# Fitting a minibinder to single-stranded DNA-binding protein

A methionine sits on a strand of bacterial single-stranded DNA-binding protein, offering a flexible, nonpolar side chain amid hydrophobic and charged neighbours. This site is the target of a 93-residue helical minibinder.

Target sequence: MASLNKIMIIGNVGRDPELRMTANGKPVTEFSVAVNRIFNDGTSGERREETEWFRVVCWQRLAETAQQLIQKGRLVFVEGRLQTRPWTDREGKERLSVEIIANDFRVLDSRRDREAGMGGPAQEPQPAQAAKAPNGDKPGFDPDEIPF

Starting binder: GPEEYEGLDAEETMEKVQRKMEDYLAENPGGESSEEYYGLIVAGLLAQGVYYIPDPDVMDQLIAILREKAEGSPIVMAAYEEQLAVVNALRAQ

The two are predicted to dock like this:
Amino acid sequence: MASLNKIMIIGNVGRDPELRMTANGKPVTEFSVAVNRIFNDGTSGERREETEWFRVVCWQRLAETAQQLIQKGRLVFVEGRLQTRPWTDREGKERLSVEIIANDFRVLDSRRDREAGMGGPAQEPQPAQAAKAPNGDKPGFDPDEIPF
Amino acid sequence: GPEEYEGLDAEETMEKVQRKMEDYLAENPGGESSEEYYGLIVAGLLAQGVYYIPDPDVMDQLIAILREKAEGSPIVMAAYEEQLAVVNALRAQ
Repeated sequence: MASLNKIMIIGNVGRDPELRMTANGKPVTEFSVAVNRIFNDGTSGERREETEWFRVVCWQRLAETAQQLIQKGRLVFVEGRLQTRPWTDREGKERLSVEIIANDFRVLDSRRDREAGMGGPAQEPQPAQAAKAPNGDKPGFDPDEIPF
Repeated sequence: GPEEYEGLDAEETMEKVQRKMEDYLAENPGGESSEEYYGLIVAGLLAQGVYYIPDPDVMDQLIAILREKAEGSPIVMAAYEEQLAVVNALRAQ
């Protein structure tokens, strides 16, 4: 019997990625992706827009590519597998971490961006965002911030 | 085939593909691991792209990416090509 664990998303990068090395010397890069959805609120009947946040994890060569190409605000396509990890918080409440283990990603550039000379990875990030150097215990986003 | 989408706008097309995915899973327990269902996922992303992505260059990139994901499977490629014909008709309007 074959099995399939496949997820594909398109959304905007929430934070600049951080490349790190595991104890075994494997590179890993994580970043967040915001995916917007539109639905009708069953109570009010209004059209509403909600943002779903996904943690994307890239390993090895893909991690190095992600460090080079992924920047806050970029539109990206991500393909990978969904991985869940149960954990218990300090208050004893059971939580579920959800991650996409990336197999592939692509940055989606508009024609307007290319014509304005914004192509390529050499574009400088906005200065204020680049000042956020993370501490070791502060990931790109918190599982509690994912709206499920 | 593509004829079942005649007269539908982008939103109706997207909704029709989503229903096909739901019906497939209801009729095929465990079917989420099949190439047939993967083909429906690809078709769904194409249909969602027409509805949500107004920039034609970005949509063209998605079309090319999804072609790459369909290569190597005749079942997935057939679903891709069928839905792409529908998408192209919508974009020509």

Every structure and outcome here is computed, with no measured affinity behind it.

At the start, binder Tyr38 and Leu45 in helix 2 rest against that methionine, target Met8. Helix 3 covers target Ile10, Phe77 and Leu108 and forms salt bridges with Glu79, Asp104 and Arg106. Each candidate is made from, and compared with, the working design, meaning the best so far.

## 1. Glu15→Leu

Problem: What does Glu15→Leu do in binder helix 1?

Solution: It is predicted to strengthen binding and is carried forward. Glutamate has no lasting target contact, whereas leucine meets target Ile38. This hydrophobic pairing probably outweighs the contacts that binder Asp55 and Asp57 lose with target Ser110, Arg111 and Arg114.

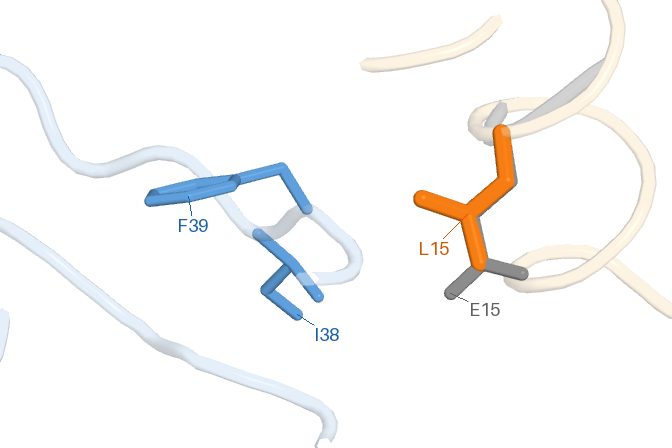
Glu15→Leu near target Ile38 and Phe39, with the old side chain gray, the new one orange and target residues blue. Only one of the repeated predictions is pictured each time, with dashes for its possible hydrogen bonds; only those that persist from model to model count as bonds in the text.

## 2. Ile65→Glu

Problem: How does helix 3 respond to Ile65→Glu?

Solution: Binding is predicted to weaken sharply, so isoleucine stays. It lies against target Phe77 and Arg106, while the glutamate candidate cannot be placed reliably. Glutamate could pair with arginine, but burying its charge beside the phenylalanine ring probably costs too much.

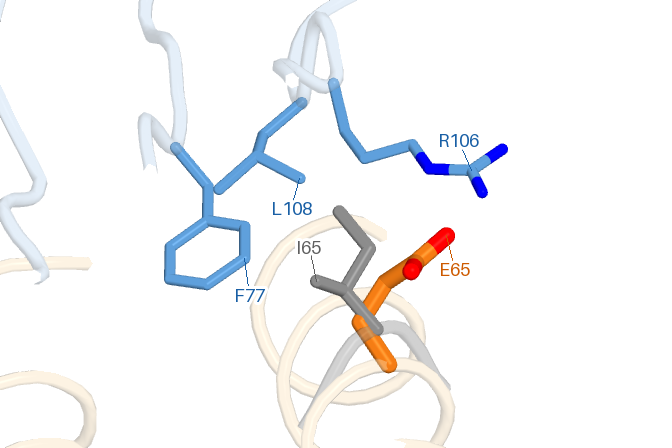
Ile65→Glu beside target Phe77, Arg106 and Leu108.

## 3. Ala43→Lys and Ile65→Val

Problem: What follows from pairing Ala43→Lys in helix 2 with Ile65→Val?

Solution: The pair is predicted to strengthen binding, and both join the working design. Position 43 has no steady target partner in either form. Valine keeps the contacts with target Phe77 and Arg106, while binder Leu15, Asp57 and Gln61 gain target Arg47, Arg111 and Leu108, respectively. A smaller side chain may let the helix settle, though neither substitution is tested alone.

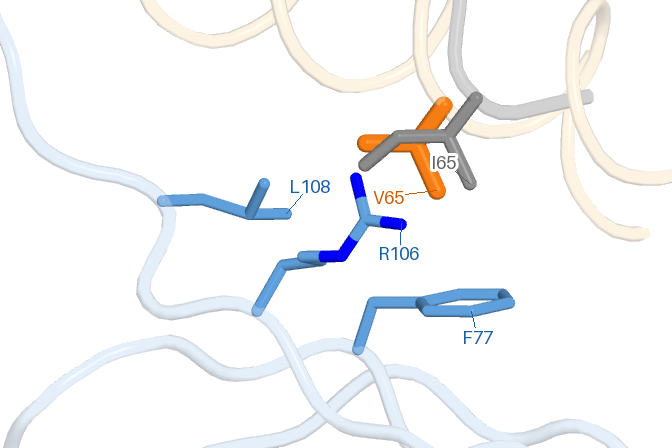
Ile65→Val with target Phe77, Arg106 and Leu108.

## 4. Ser33→Trp, Tyr38→Trp, Ile41→Trp and Tyr52→Ser

Problem: What happens with Ser33→Trp in a loop, plus Tyr38→Trp, Ile41→Trp and Tyr52→Ser in helix 2?

Solution: The set is predicted to weaken binding and is dropped. Trp33 reaches target Ala2, Ser3 and Leu4, where serine only brushes Leu4. Trp38 keeps target Lys6 and Met8, and Trp41 extends beyond Met8 to Ile7 and the target's last three residues. Ser52 loses most of tyrosine's contact with target Asn36.

The binder also shifts, separating helix 1 from target Ile38 and Arg47. The new contacts seem to come at the expense of more useful ones.

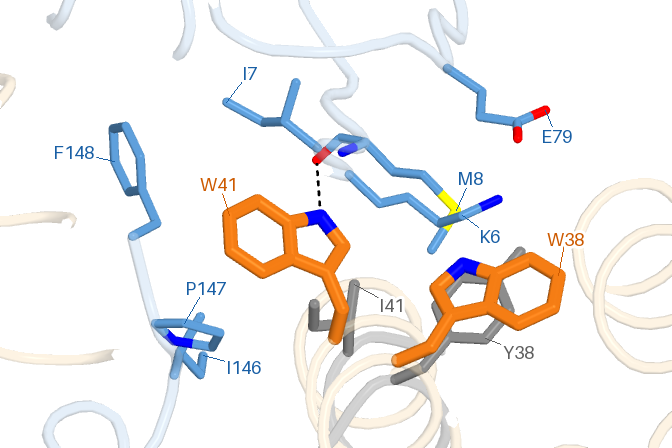
Tyr38→Trp and Ile41→Trp among target Lys6, Ile7, Met8, Ile146, Pro147 and Phe148.

## 5. Leu15→Met

Problem: How does Leu15→Met, an exchange of nonpolar side chains, affect helix 1?

Solution: It is predicted to weaken binding greatly, and leucine remains. Leucine sits against target Ile38 and Arg47, but methionine only grazes Ile38 and Asn40. Shape appears to matter here as well as hydrophobicity.

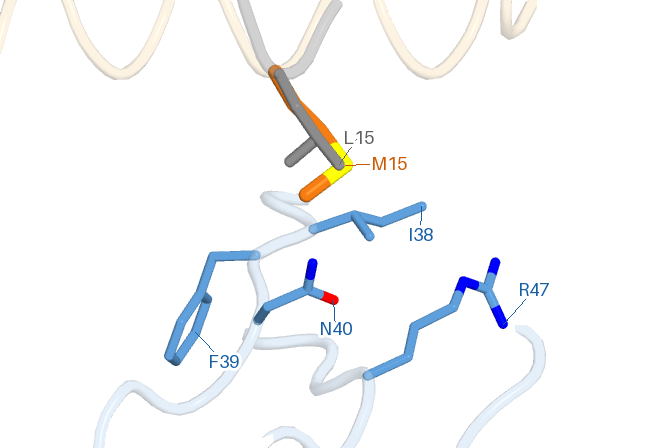
Leu15→Met near target Ile38, Phe39, Asn40 and Arg47.

## 6. Glu32→Asp

Problem: What comes of shortening a binder loop side chain with Glu32→Asp?

Solution: Predicted binding weakens severely, so Glu32 is retained. Glutamate has no stable target contact, yet the aspartate candidate lacks a dependable bound arrangement. The contacts do not explain this.

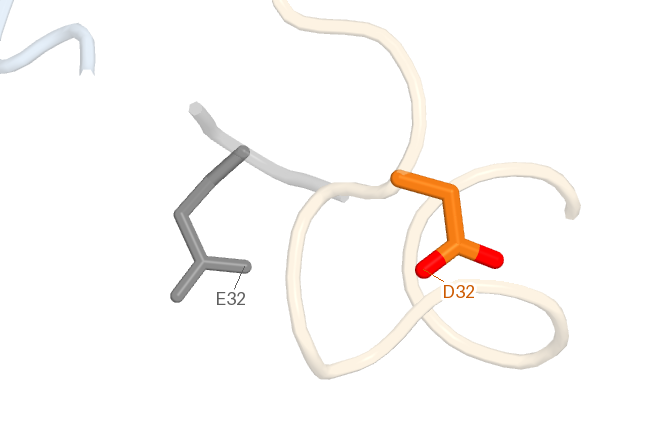
Glu32→Asp overlaid on the working design's pose, with no target residue close enough to draw.

## 7. Leu15→Ile and Val65→Ile

Problem: How do Leu15→Ile and Val65→Ile fare together?

Solution: They are predicted to weaken binding markedly, and neither is kept. Leu15 contacts target Ile38 and Arg47, and Val65 contacts Phe77 and Arg106, but the candidate's placement is uncertain. Since earlier designs accommodate Ile65, suspicion falls on Ile15, whose branch near the backbone suits helices less well. The pair cannot establish that.

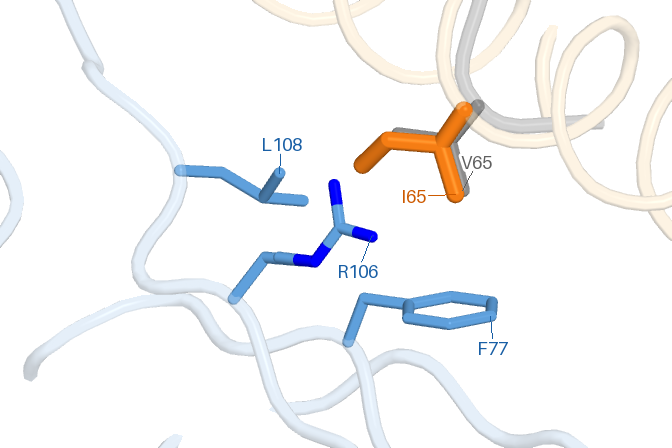
Val65→Ile beside target Phe77, Arg106 and Leu108.

## 8. Glu68→Trp

Problem: What is the effect of Glu68→Trp in helix 3?

Solution: Binding is predicted to weaken greatly, leaving Glu68 in place. Tryptophan lies against target Asp104 and Arg106 but gives up glutamate's salt bridge to Arg106. Binder Leu15 also loses target Arg47. Charge pairing seems more valuable here than added surface.

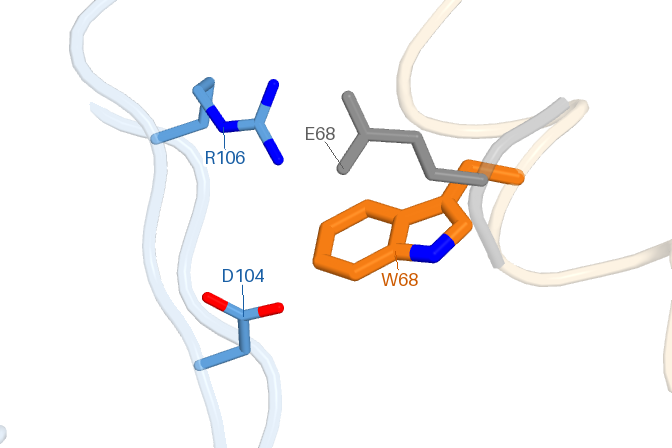
Glu68→Trp with target Asp104 and Arg106.

## 9. Ile41→Trp and Asp57→Thr

Problem: What if Ile41→Trp in helix 2 accompanies Asp57→Thr in helix 3?

Solution: This combination is predicted to weaken binding sharply and is set aside. Ile41 touches target Met8 and Asp57 forms a salt bridge with target Arg111, whereas the candidate yields no trustworthy complex. Added bulk, the missing charge or both could be responsible.

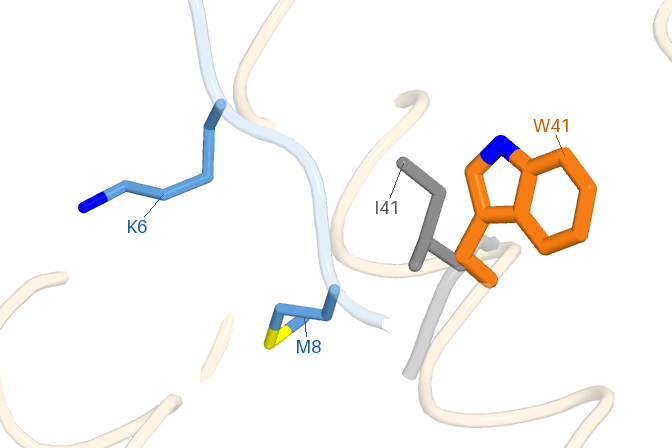
Ile41→Trp overlaid on the working design's pose, near target Lys6 and Met8.

## 10. Glu11→Phe, Ser33→Leu, Ser34→Val and Gln61→Asp

Problem: How does the binder respond to Glu11→Phe in helix 1, Ser33→Leu and Ser34→Val in the loop, and Gln61→Asp in helix 3?

Solution: Predicted binding becomes far weaker, and all four are discarded. The serines only skim target Leu4, but Glu11 pairs with target Arg47, and Gln61 touches Leu108 while hydrogen-bonding to the backbone of Asp109. No reliable placement emerges for the candidate. Phenylalanine cannot form the salt bridge and aspartate may be too short for the hydrogen bond, but their effects cannot be separated.

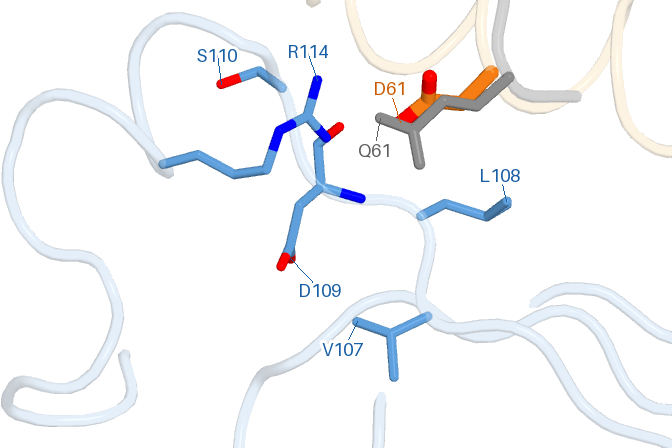
Gln61→Asp near target Val107, Leu108, Asp109, Ser110 and Arg114.

## 11. Tyr38→His

Problem: What does a smaller ring, Tyr38→His, do in helix 2?

Solution: It is predicted to strengthen binding greatly and enters the working design. Both rings contact target Lys6 and Met8. Elsewhere, binder Asp57 loses its packing against target Arg111, and binder Asp55 approaches the similarly charged target Asp113. These changes offer no clear reason for the gain.

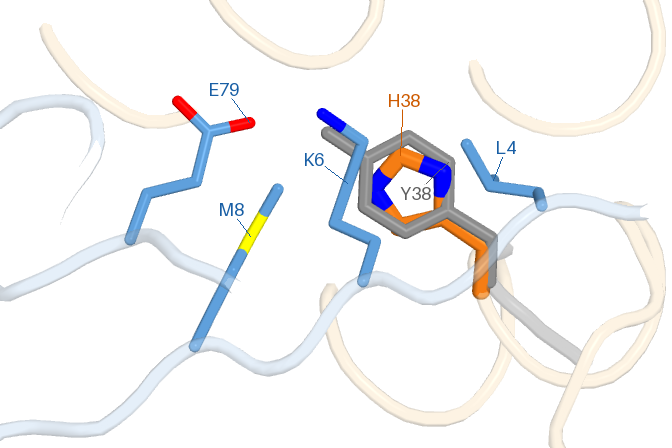
Tyr38→His among target Leu4, Lys6, Met8 and Glu79.

## 12. Glu22→Val

Problem: Where does Glu22→Val in helix 1 lead?

Solution: It is predicted to weaken binding severely, so glutamate stays. Glu22 has no persistent target contact, and the valine candidate cannot be positioned with confidence. Valine's low helix propensity may contribute, but the contacts give no answer.

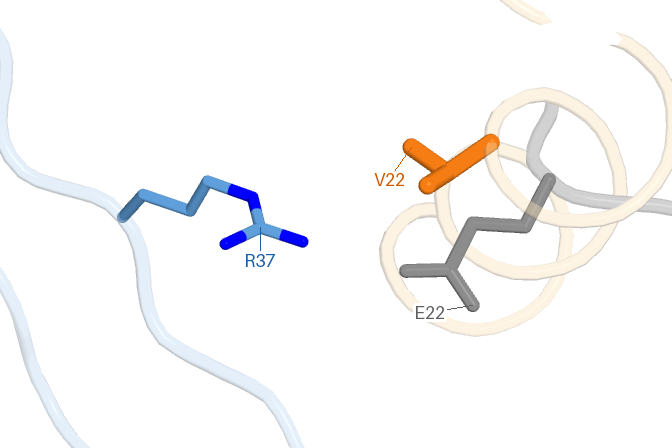
Glu22→Val overlaid on the working design's pose, near target Arg37.

## 13. Leu45→Gln

Problem: How does the polar substitution Leu45→Gln fare in helix 2?

Solution: Binding is predicted to weaken by a large margin, and leucine is kept. Leucine covers target Met8, Ile9 and Ile10. Glutamine gains a hydrogen bond to the Met8 backbone but loses Ile9, while binder His38 loses Met8. That bond probably cannot repay the cost of burying an amide in a hydrophobic patch.

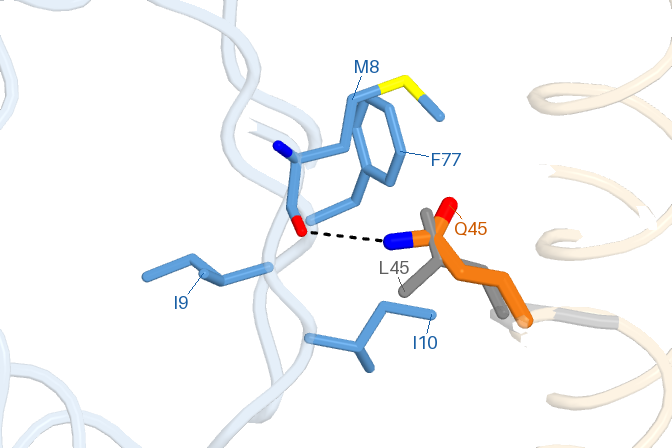
Leu45→Gln against target Met8, Ile9, Ile10 and Phe77.

## 14. Met14→Tyr, His38→Tyr, Ile41→Gln and Tyr51→Val

Problem: What results from Met14→Tyr in helix 1 with His38→Tyr, Ile41→Gln and Tyr51→Val in helix 2?

Solution: Together they are predicted to strengthen binding, and all four carry forward. Tyr14 preserves the contact with target Ile38, which Val51 largely gives up. Tyr38 keeps target Lys6 and Met8 and adds a hydrogen bond to Glu79. Gln41 trades isoleucine's packing against Met8 for hydrogen bonds to the backbone of Lys6 and Met8.

Binder Gln48 also gains a bond to the target Ile10 backbone, while binder Glu11 and Lys69 lose packing against Arg47 and Met8, respectively. Amides both donate and accept hydrogen bonds, which may suit this strand, but no single substitution can take the credit.

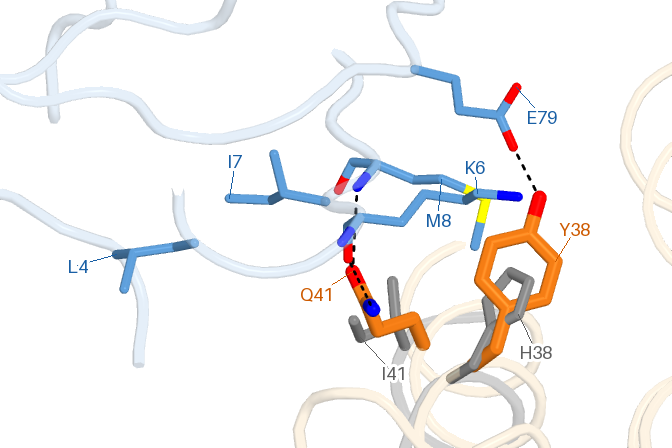
His38→Tyr and Ile41→Gln with target Leu4, Lys6, Ile7, Met8 and Glu79.

## 15. Asp55→Pro

Problem: What does Asp55→Pro do in the loop before helix 3?

Solution: Predicted binding is essentially unchanged, and the working design keeps aspartate. Its faint contact with target Ser110 disappears with proline. Meanwhile, binder Asp57 gains Ser110 and a hydrogen bond to the Arg111 backbone, and binder Glu11 regains packing against Arg47. These adjustments appear to have little net effect.

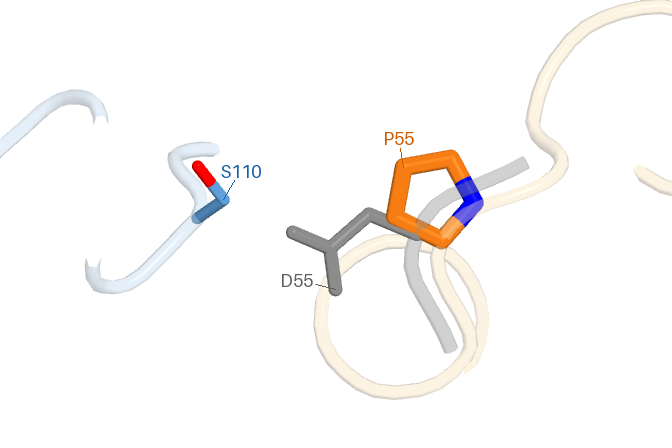
Asp55→Pro beside target Ser110.

## 16. Ser33→Gln and Val65→Phe

Problem: How do Ser33→Gln in the loop and Val65→Phe in helix 3 work together?

Solution: They are predicted to weaken binding and are not adopted. Position 33 still touches target Asn5, and position 65 still meets Phe77 and Arg106, but binder Gln61 loses target Leu108. The larger ring may nudge helix 3 outward, although its effect is not isolated.

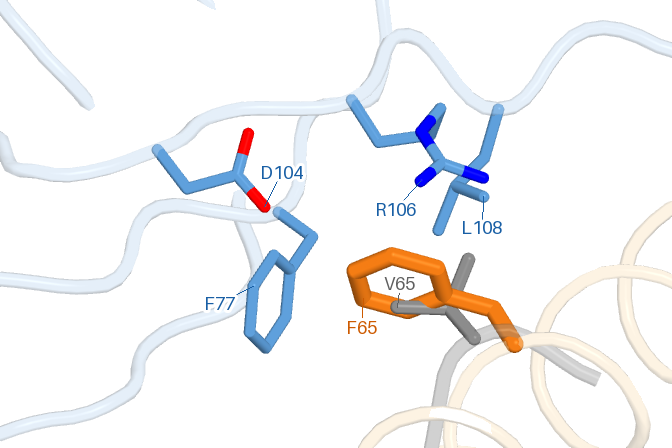
Val65→Phe near target Phe77, Asp104, Arg106 and Leu108.

## The resulting design

Candidate 14 ranks best overall and is predicted to bind far more strongly than the start. It differs by Met14→Tyr, Glu15→Leu, Ile41→Gln, Ala43→Lys, Tyr51→Val and Ile65→Val.

Final binder: GPEEYEGLDAEETYLKVQRKMEDYLAENPGGESSEEYYGLQVKGLLAQGVVYIPDPDVMDQLIAVLREKAEGSPIVMAAYEEQLAVVNALRAQ

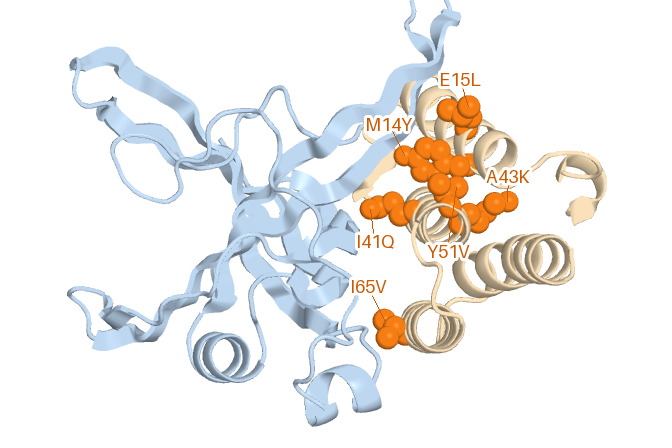
The final complex, with the target pale blue, the binder pale orange and side chains that differ from the start as orange spheres.

## What this target wants from a binder

The predictions favor a hydrophobic centre. Binder Leu45 covers target Met8, Ile9, Ile10 and Phe77, Val58 and Leu62 meet target Leu108, and a compact nonpolar residue at 65 faces Phe77. In helix 1, leucine is the preferred residue tested at 15, joining Tyr14 against target Ile38.

Around that centre, they favor matched polar groups. Binder Gln41, Gln48 and Gln61 hydrogen-bond to the target backbone. Binder Glu11 and Glu68 pair with target Arg47 and Arg106, and Lys69 with target Glu79 and Asp104. Binder position 38 suits a ring against Lys6 and Met8: histidine wins the direct comparison, while tyrosine appears in the best combination.

The predictions argue against polar side chains at binder positions 45 and 65, methionine at 15, trading the salt bridge at 68 for bulk, and combinations with large aromatics at 41 or 65. They also favor keeping Glu22 and Glu32, even though neither steadily touches the target.